Designing a minibinder against a carboxypeptidase regulatory-like domain

The target was a carboxypeptidase regulatory-like domain-containing protein from Nitrosomonadaceae.

Target sequence: MKIQSKISLIAITFTCIFSTLSFAEENPSLPPVQTQGQTQFISGGIGKDESEAILKARGSWSLMLELTQAADPRARYISDVQITIKDELNNTVLDTTVEGPYLLVKLPAGKYSLDATYNATTLHRKFNLQKGPSEKVTLVWPAAKKD

Starting binder sequence: DEAVEIAKKMFKIIKKSYQAKEDPEEFVSLLLIAHEYLQEALDNDIFDDKEFNFLSKFQNLLEQVYVEFSFNKDDEEAQEDILEELESFEELVQ

Predicted complex (target, then binder):
């Protein structure tokens, strides 16, 4: 069992990021914060540095989406997912295309619905954000058909 | 109500299958069966806030476990993470 082995370039969960910095709150590889109406979000996660920066930052964000697709021999991360999030009054609070497998969103506590479209397949989710810690929502698209 | 009780039973079966290290294909099948049940229930029924919160958190747990299991079937660290997630969710099943 290798719990505290050195660098794992394969695993997306364990990184060298702990050995970098503890002083700067800003992550240099973090994609820019974008704003749509009153909603702030970060879209990205392409490549190791960007994905690690997003994962490090997620605690400051109320919602994180993780976007994947079932595949053999293992699931894969996907990009270019069209996302629409609506509040309980059916107002659209975010409508964007995610430029990677991760989306961070700042939203007030409350009930939301999510429509997420990848390659013409739309997943629907409803979720409730609590006041407090960041919530992670993982989406898994069905495996791609041949071709 | 009835959906919540069925979901609790499904969770216990899934956790038992994982702890027993049964056939990976059977474990994945249990995840998919439970996920499909939850999706149908959440799409077609009306739930109060407590029921909705439980069912939607269970659905999200199933998706997270599937991804972690799929990426790291033989990784001991990932296996420990999955068990911790199942044990944490079990506090809601009572």
């Amino acid at each position: 069992m290798k719990i505290q082995s050195k660098i794992s370039l394969i695993a997306i969960t364990f990184t060298c990021i702990f050995s970098t910095l503890s002083f700067a709150e800003e992550n240099p590889s973090l994609p820019p914060v974008q704003t749509q109406g009153q909603t702030q979000f970060i879209s990205g996660g392409i490549g190791k540095d960007e994905s690690e920066a997003i994962l490090k930052a997620r605690g400051s964000w109320s919602l994180m989406l993780e976007l994947t697709q079932a595949a053999d021999p293992r699931a894969r991360y996907i990009s270019d997912v069209q996302i629409t999030i609506k509040d309980e009054l059916n107002n659209t609070v975010l409508d964007t295309t995610v430029e990677g497998p991760y989306l961070l969103v700042k939203l007030p506590a409350g009930k939301y619905s999510l429509d997420a479209t990848y390659n013409a397949t739309t997943l629907h989710r409803k979720f409730n954000l609590q006041k407090g810690p960041s919530e992670k929502v993982t989406l898994v698209w069905p495996a791609a058909k041949k071709d | 109500d009835e959906a919540v009780e069925i979901a609790k039973k499904m969770f216990k079966i899934i956790k038992k299958s994982y702890q027993a290290k049964e056939d990976p294909e059977e474990f994945v099948s249990l995840l998919l069966i439970a996920h499909e049940y939850l999706q149908e229930a959440l799409d077609n029924d009306i739930f109060d806030d407590k029921e909705f919160n439980f069912l939607s958190k269970f659905q999200n747990l199933l998706e997270q476990v599937y991804v972690e299991f799929s990426f790291n079937k033989d990784d001991e660290e990932a296996q420990e993470d999955i068990l911790e997630e199942l044990e944490s969710f079990e506090e809601l099943v009572q």

All structures and binding outcomes described here were computed, and none was measured.

Design 1. Val67→Ser, in the binder's third helix, was predicted to be strongly deleterious. Valine had rested against Thr68 on a target strand, and with serine the binder could not be placed reliably. A smaller, more polar side chain probably filled that space poorly. The starting design remained the running best.

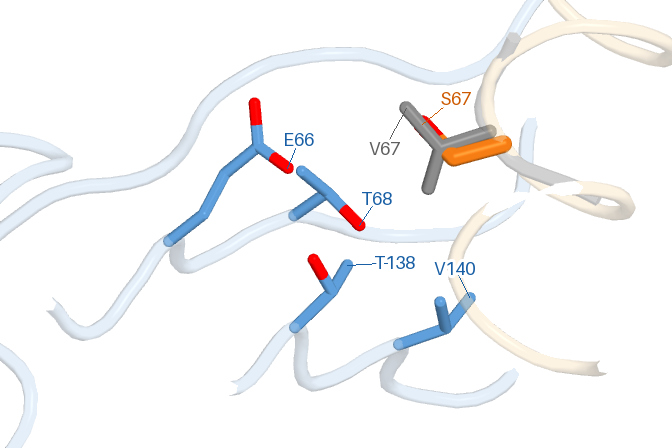
Val67→Ser overlaid on the earlier pose near target Glu66, Thr68, Thr138 and Val140, with the old side chain in gray, the new one in orange and target residues in blue. Only one of the repeated predictions is pictured each time, with dashes for its possible hydrogen bonds; some don't hold up in repeat predictions, and the text doesn't count them.

Design 2. Glu63→Lys, one turn earlier in that helix, scored far below the running best. The glutamate had formed a salt bridge with target Arg125 while lying against Thr138, Leu139 and Val140. Lysine gave no dependable binding pose, plausibly because it put one positive charge beside another, and it was dropped.

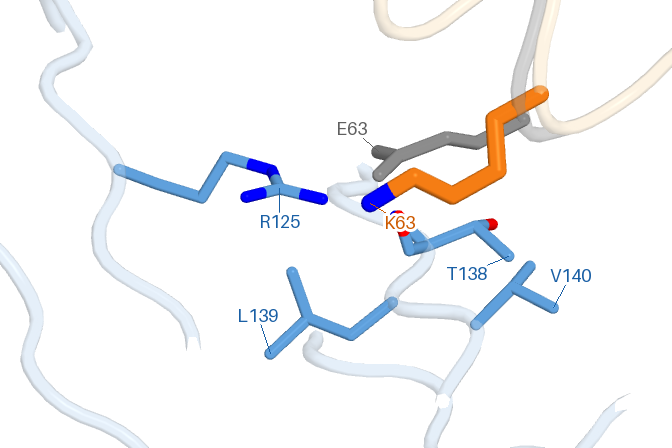
Glu63→Lys overlaid on the earlier pose, with target Arg125, Thr138, Leu139 and Val140.

Design 3. Gln39→Asn, in the second helix, was predicted to be beneficial. Glutamine had hydrogen-bonded to target Arg125, which the shorter asparagine only grazed. Elsewhere, binder Tyr66 gained a hydrogen bond to the backbone of target Ala71, and binder Ser70 settled against Ala75. Binder Asp49 lost its salt bridge to Lys111, and binder Asn60 its hydrogen bonds to the backbone of Lys136 and Thr138. This mixed exchange did not clearly explain the gain, but the design became the running best.

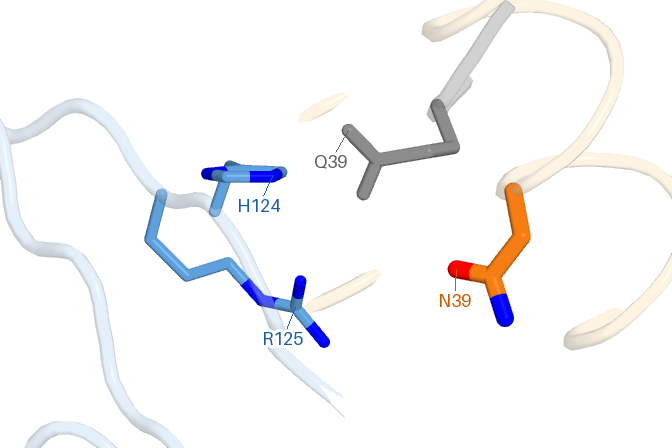
Gln39→Asn beside target His124 and Arg125.

Design 4. Glu63→Lys, now made alongside Asn39, again had far lower predicted affinity than the running best. Glu63 had still been paired with target Arg125 and in contact with Thr138 and Val140, and its replacement left the complex uncertain. The charge reversal appeared to be just as unwelcome in this background.

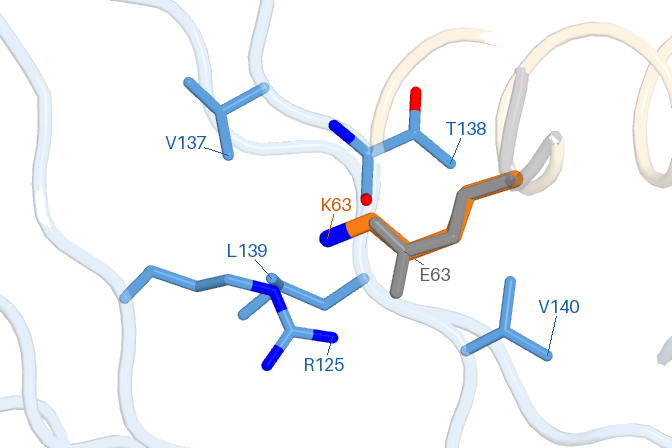
Glu63→Lys superimposed on the earlier pose, near target Arg125 and the stretch from Val137 to Val140.

Design 5. Val67→Ile scored well below the running best. Valine had been nestled against target Thr68 and Thr138, and no convincing arrangement emerged with isoleucine, although it is just as hydrophobic and only one carbon larger. Together with the serine result, this suggested a closely fitted spot where size mattered. Valine stayed.

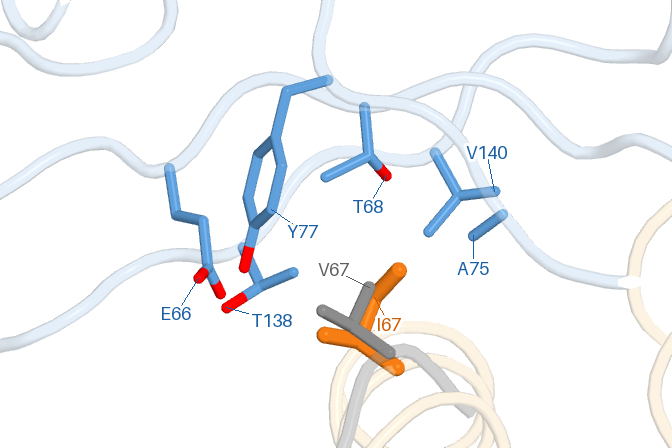
Val67→Ile among target Thr68, Ala75, Tyr77, Thr138 and Val140.

Design 6. Gln59→Glu, in the third helix, lowered predicted affinity sharply. Glutamine had lain against target Arg125, so an acid of the same shape might have been expected to form a salt bridge. Instead, the binder had no well-defined position on the target. The old contact did not explain why, and the change was discarded.

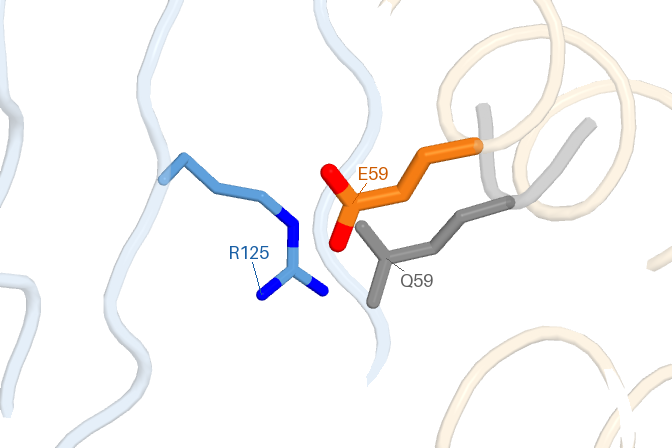
Gln59→Glu next to target Arg125.

Design 7. Ser70→Val, near the end of the third helix, was predicted to be highly deleterious. Serine had touched Arg74 and Ala75 in a target loop and hydrogen-bonded to the Ala75 backbone. With valine, which is branched and has no hydroxyl, the pose became unreliable. Crowding or the loss of that bond could have been responsible, and serine was kept.

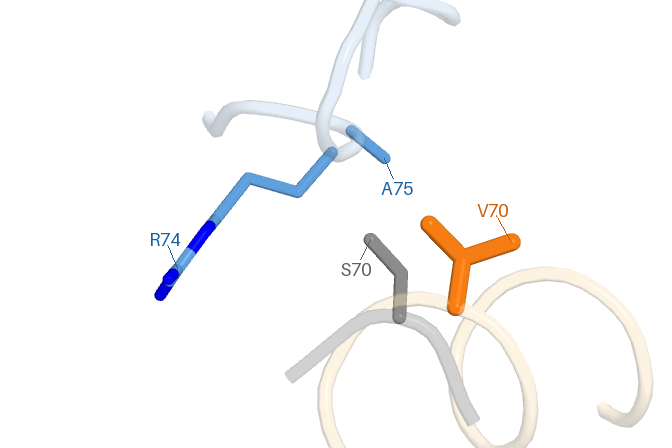
Ser70→Val beside target Arg74 and Ala75.

Design 8. With Asn39→Thr, the design scored below the running best. Asparagine's light touch on target Arg125 gave way to no lasting contact at all. The binder also shifted, and its Tyr66 lost the hydrogen bond to the backbone of target Ala71. Position 39 seemed to influence how the whole binder sat, and Asn39 was retained.

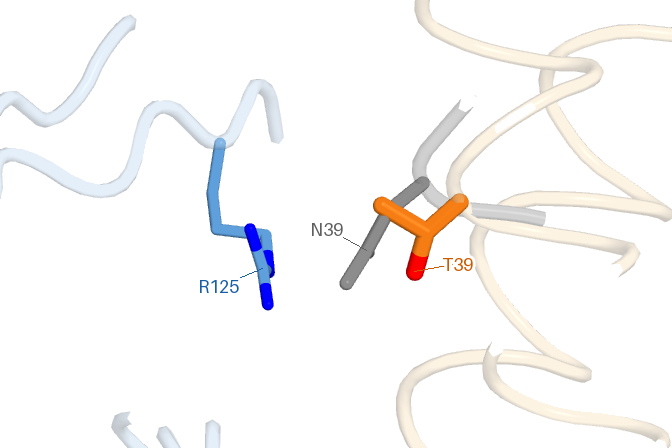
Asn39→Thr near target Arg125.

Design 9. Gln59→Leu + Gln64→Ser + Ser70→Asn, all in the third helix, gave much lower predicted affinity. The original residues had, respectively, leaned on target Arg125, hydrogen-bonded to the Lys136 backbone and held the loop at Arg74 and Ala75. No trustworthy pose remained. The loss could not be assigned to any one change, and none was carried forward.

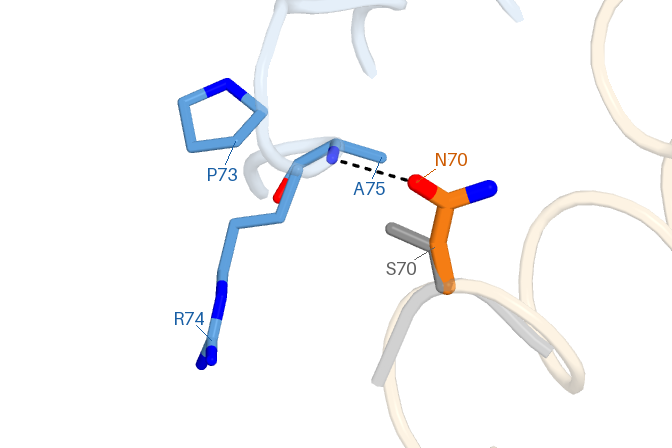
Ser70→Asn with target Pro73, Arg74 and Ala75.

Design 10. Ser70→Glu scored far below the running best. Serine's neighbor on the target, Arg74, might have offered glutamate a charge partner, yet the model found no secure placement. As with valine, a larger side chain had replaced the serine that bonded to the Ala75 backbone. This pointed to a need for a small polar residue against the loop, and Ser70 stayed.

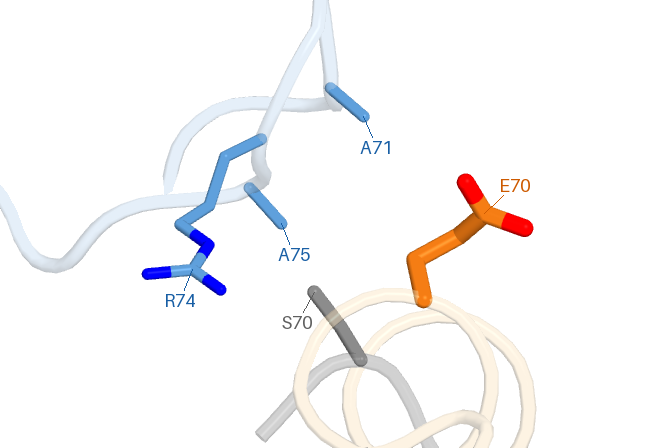
Ser70→Glu near target Ala71, Arg74 and Ala75.

Design 11. Glu63→Phe + Gln64→Thr + Phe71→Glu was predicted to be severely deleterious. The set removed the acid paired with target Arg125, the glutamine bonded to the Lys136 backbone, and the ring that lay along the loop from Arg74 to Tyr77. The binding mode was left unresolved. Losing Glu63 may have been enough, given the lysine results, but the effects could not be separated. The running best was unchanged.

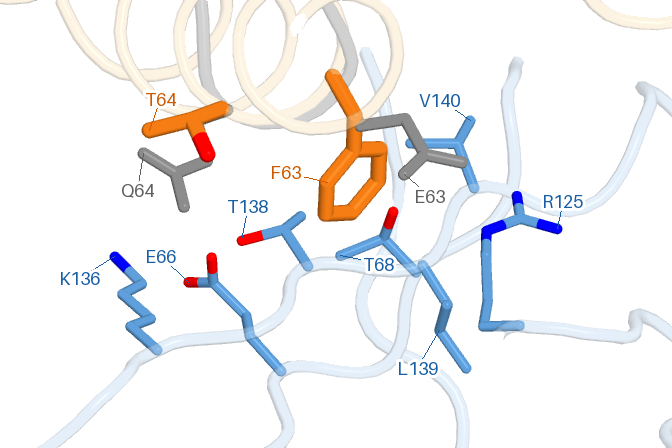
Glu63→Phe and Gln64→Thr overlaid on the earlier pose, with target residues including Arg125, Lys136, Thr138 and Val140.

Design 12. Predicted affinity fell steeply with Gln59→Asn + Tyr66→Asp + Phe71→Trp. Binder Tyr66 had covered target Ala70, Ala75 and Val140 and bonded to the Ala71 backbone, while Gln59 had met Arg125 and Phe71 the loop. The variant could not be docked with any certainty. A short acid was chemically a poor substitute for a ring on that largely nonpolar patch, though the other changes may also have contributed. All three were dropped.

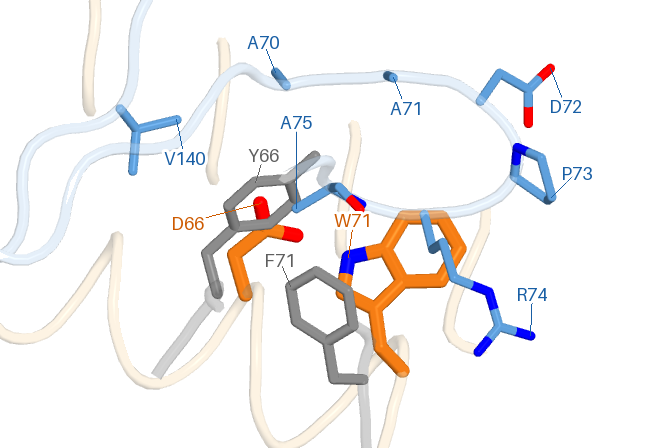
Tyr66→Asp and Phe71→Trp overlaid on the earlier pose, with target Ala70 through Ala75 and Val140.

Design 13. Glu63→Val came in far below the running best. Valine could in principle have touched target Thr138 and Val140, as glutamate had, but it could not pair with Arg125, and no credible pose was found. Since a neutral residue had fared as poorly as a positive one, the salt bridge itself probably mattered. Glu63 was kept.

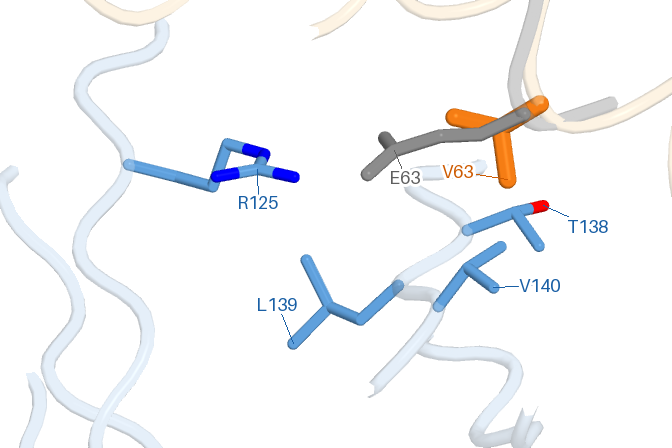
Glu63→Val with target Arg125, Thr138, Leu139 and Val140.

Design 14. Phe71→Gln, at the end of the third helix, was predicted to be neutral. Phenylalanine had lain against target Arg74, Ala75, Arg76 and Tyr77. Glutamine still touched Arg74 and Tyr77 and added a hydrogen bond to the Ala75 backbone. Binder Asn60 regained its bond to the Thr138 backbone, while binder Ser70 no longer pressed against Ala75. New polar contacts apparently offset the lost packing, so an aromatic ring was not essential. The running best kept Phe71.

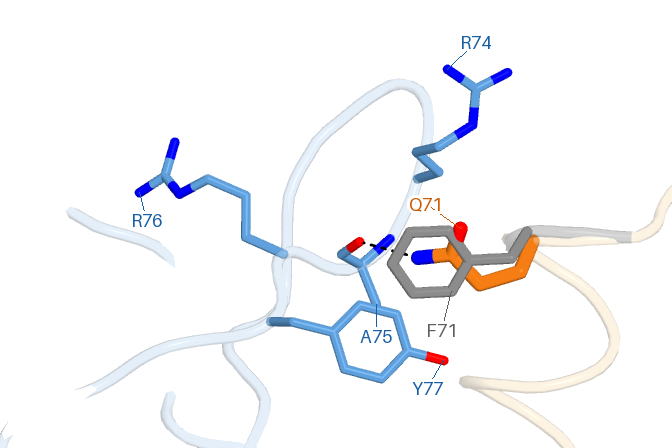
Phe71→Gln beside target Arg74, Ala75, Arg76 and Tyr77.

Design 15. Gln64→Asp + Asn72→His + Glu90→Lys scored above the running best. At position 64, a hydrogen bond to the backbone of target Lys136 became a salt bridge with that lysine. Binder positions 72, in a loop, and 90, in the fourth helix, had no persistent target contact before or after.

The binder shifted as well. Its Leu32 reached target Val140, its Asn39 bonded to the His124 backbone, and its Asp43 bonded to His124. Binder Glu63 drew away from Val140, and Tyr66 lost its contacts with target Ala70 and Ala71. The new charge pair was a plausible contributor, but no variant isolated it. All three changes entered the new running best.

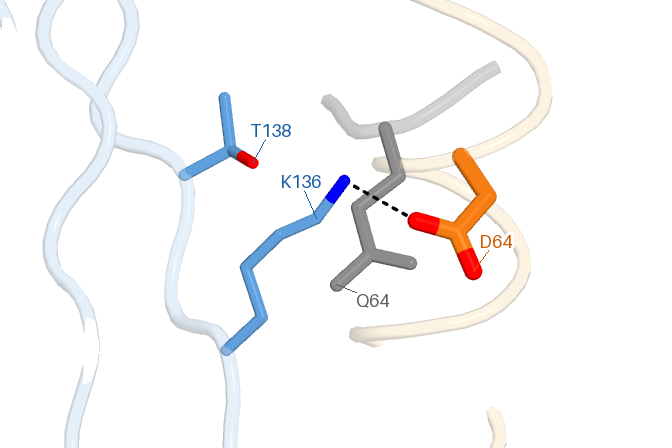
Gln64→Asp with target Lys136 and Thr138.

Design 16. Phe71→Ala had much lower predicted affinity than the running best. In the shifted pose, the ring had touched target Thr68, Ala75, Arg76 and Tyr77, and with alanine the binder had no clear seat. A lone methyl group probably offered neither the reach of phenylalanine nor the hydrogen bonding of glutamine. The change was rejected.

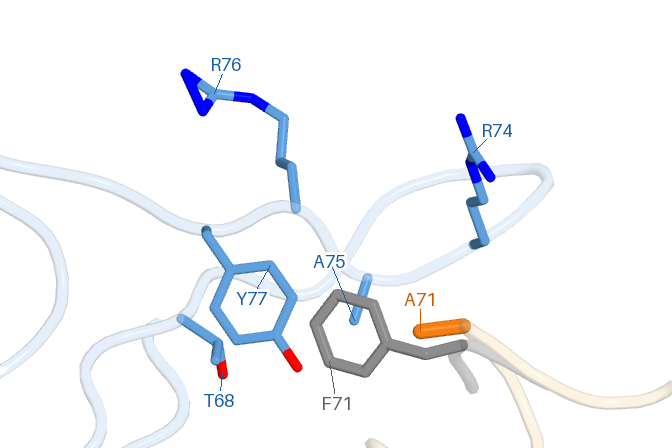
Phe71→Ala near target Thr68 and the loop from Arg74 to Tyr77.

Design 17. Gln59→Trp was predicted to be strongly deleterious. By this point, glutamine both lay against target Arg125 and hydrogen-bonded to it. Tryptophan can stack on arginine, but here it produced no reliable complex. Since the similarly sized glutamate had also scored poorly, the site may have depended on glutamine's neutral amide as well as its shape. Gln59 stayed.

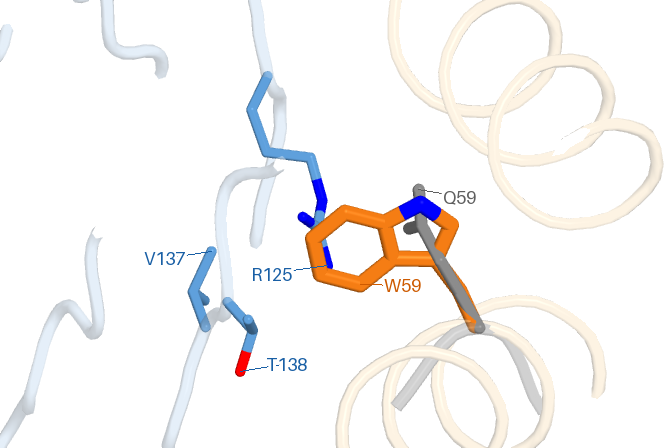
Gln59→Trp superimposed on the earlier pose, with target Arg125, Val137 and Thr138.

Design 18. Phe71→Ile raised predicted affinity. Isoleucine touched the same target residues as the ring had: Thr68, Ala75, Arg76 and Tyr77. Binder Tyr66 gained packing against Thr68 and Ala75, and binder His72 hydrogen-bonded to Tyr77. Salt bridges were lost between binder Asp43 and target Lys126, and between binder Asp74 and target Arg74. The more compact side chain may have filled the site while letting its neighbors settle closer. This design became the running best.

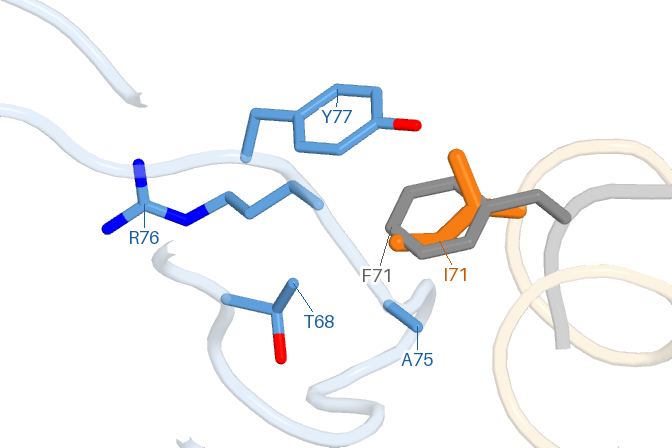
Phe71→Ile among target Thr68, Ala75, Arg76 and Tyr77.

Design 18 was the best overall. It carried Gln39→Asn + Gln64→Asp + Phe71→Ile + Asn72→His + Glu90→Lys, had a confidently modelled interface, and scored far above the starting design.

Final binder sequence: DEAVEIAKKMFKIIKKSYQAKEDPEEFVSLLLIAHEYLNEALDNDIFDDKEFNFLSKFQNLLEDVYVEFSIHKDDEEAQEDILEELESFKELVQ

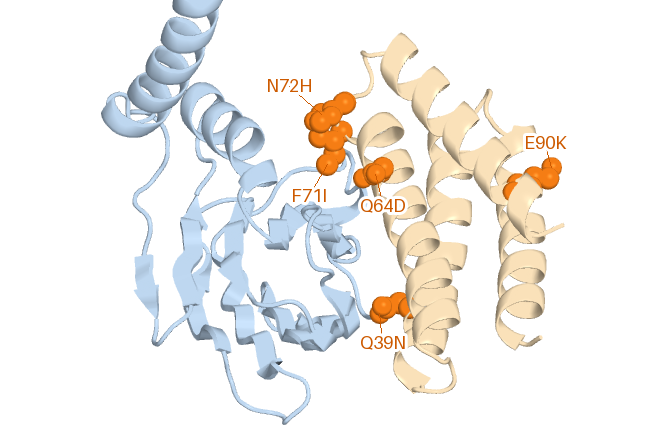
The whole final complex, with the target in pale blue, the binder in pale orange and side chains that differ from the start as orange spheres.

For this target, the predictions favored an interface carried mainly by the binder's third helix, with polar residues facing the target's basic side chains. Arg125 was best met by an acid at binder position 63 and a neutral glutamine at 59, with Asn60 adding a hydrogen bond. Binder Asp64 paired with Lys136, although it was only tested with other changes. Farther along the interface, binder Asp49 paired with Lys111, and Phe52 lay across Lys126, Phe127 and Asn128.

Around target Thr68, Val140 and the loop from Arg74 to Tyr77, the predictions favored careful sizing. That meant valine at binder position 67 and serine at 70, although neither was among the final model's main contacts. Position 71 needed a side chain with some reach, and isoleucine did best. Binder Tyr66 covered the adjoining surface but was never varied alone. In the second helix, asparagine was preferred at 39, and it ended up bonded to the His124 backbone.

The changes to avoid, by these predictions, were removing the acid at 63, putting glutamate or tryptophan at 59, making 67 smaller or larger, enlarging 70, cutting 71 back to alanine and placing threonine at 39. A nearby arginine was not reason enough to add an acid, as positions 59 and 70 both showed.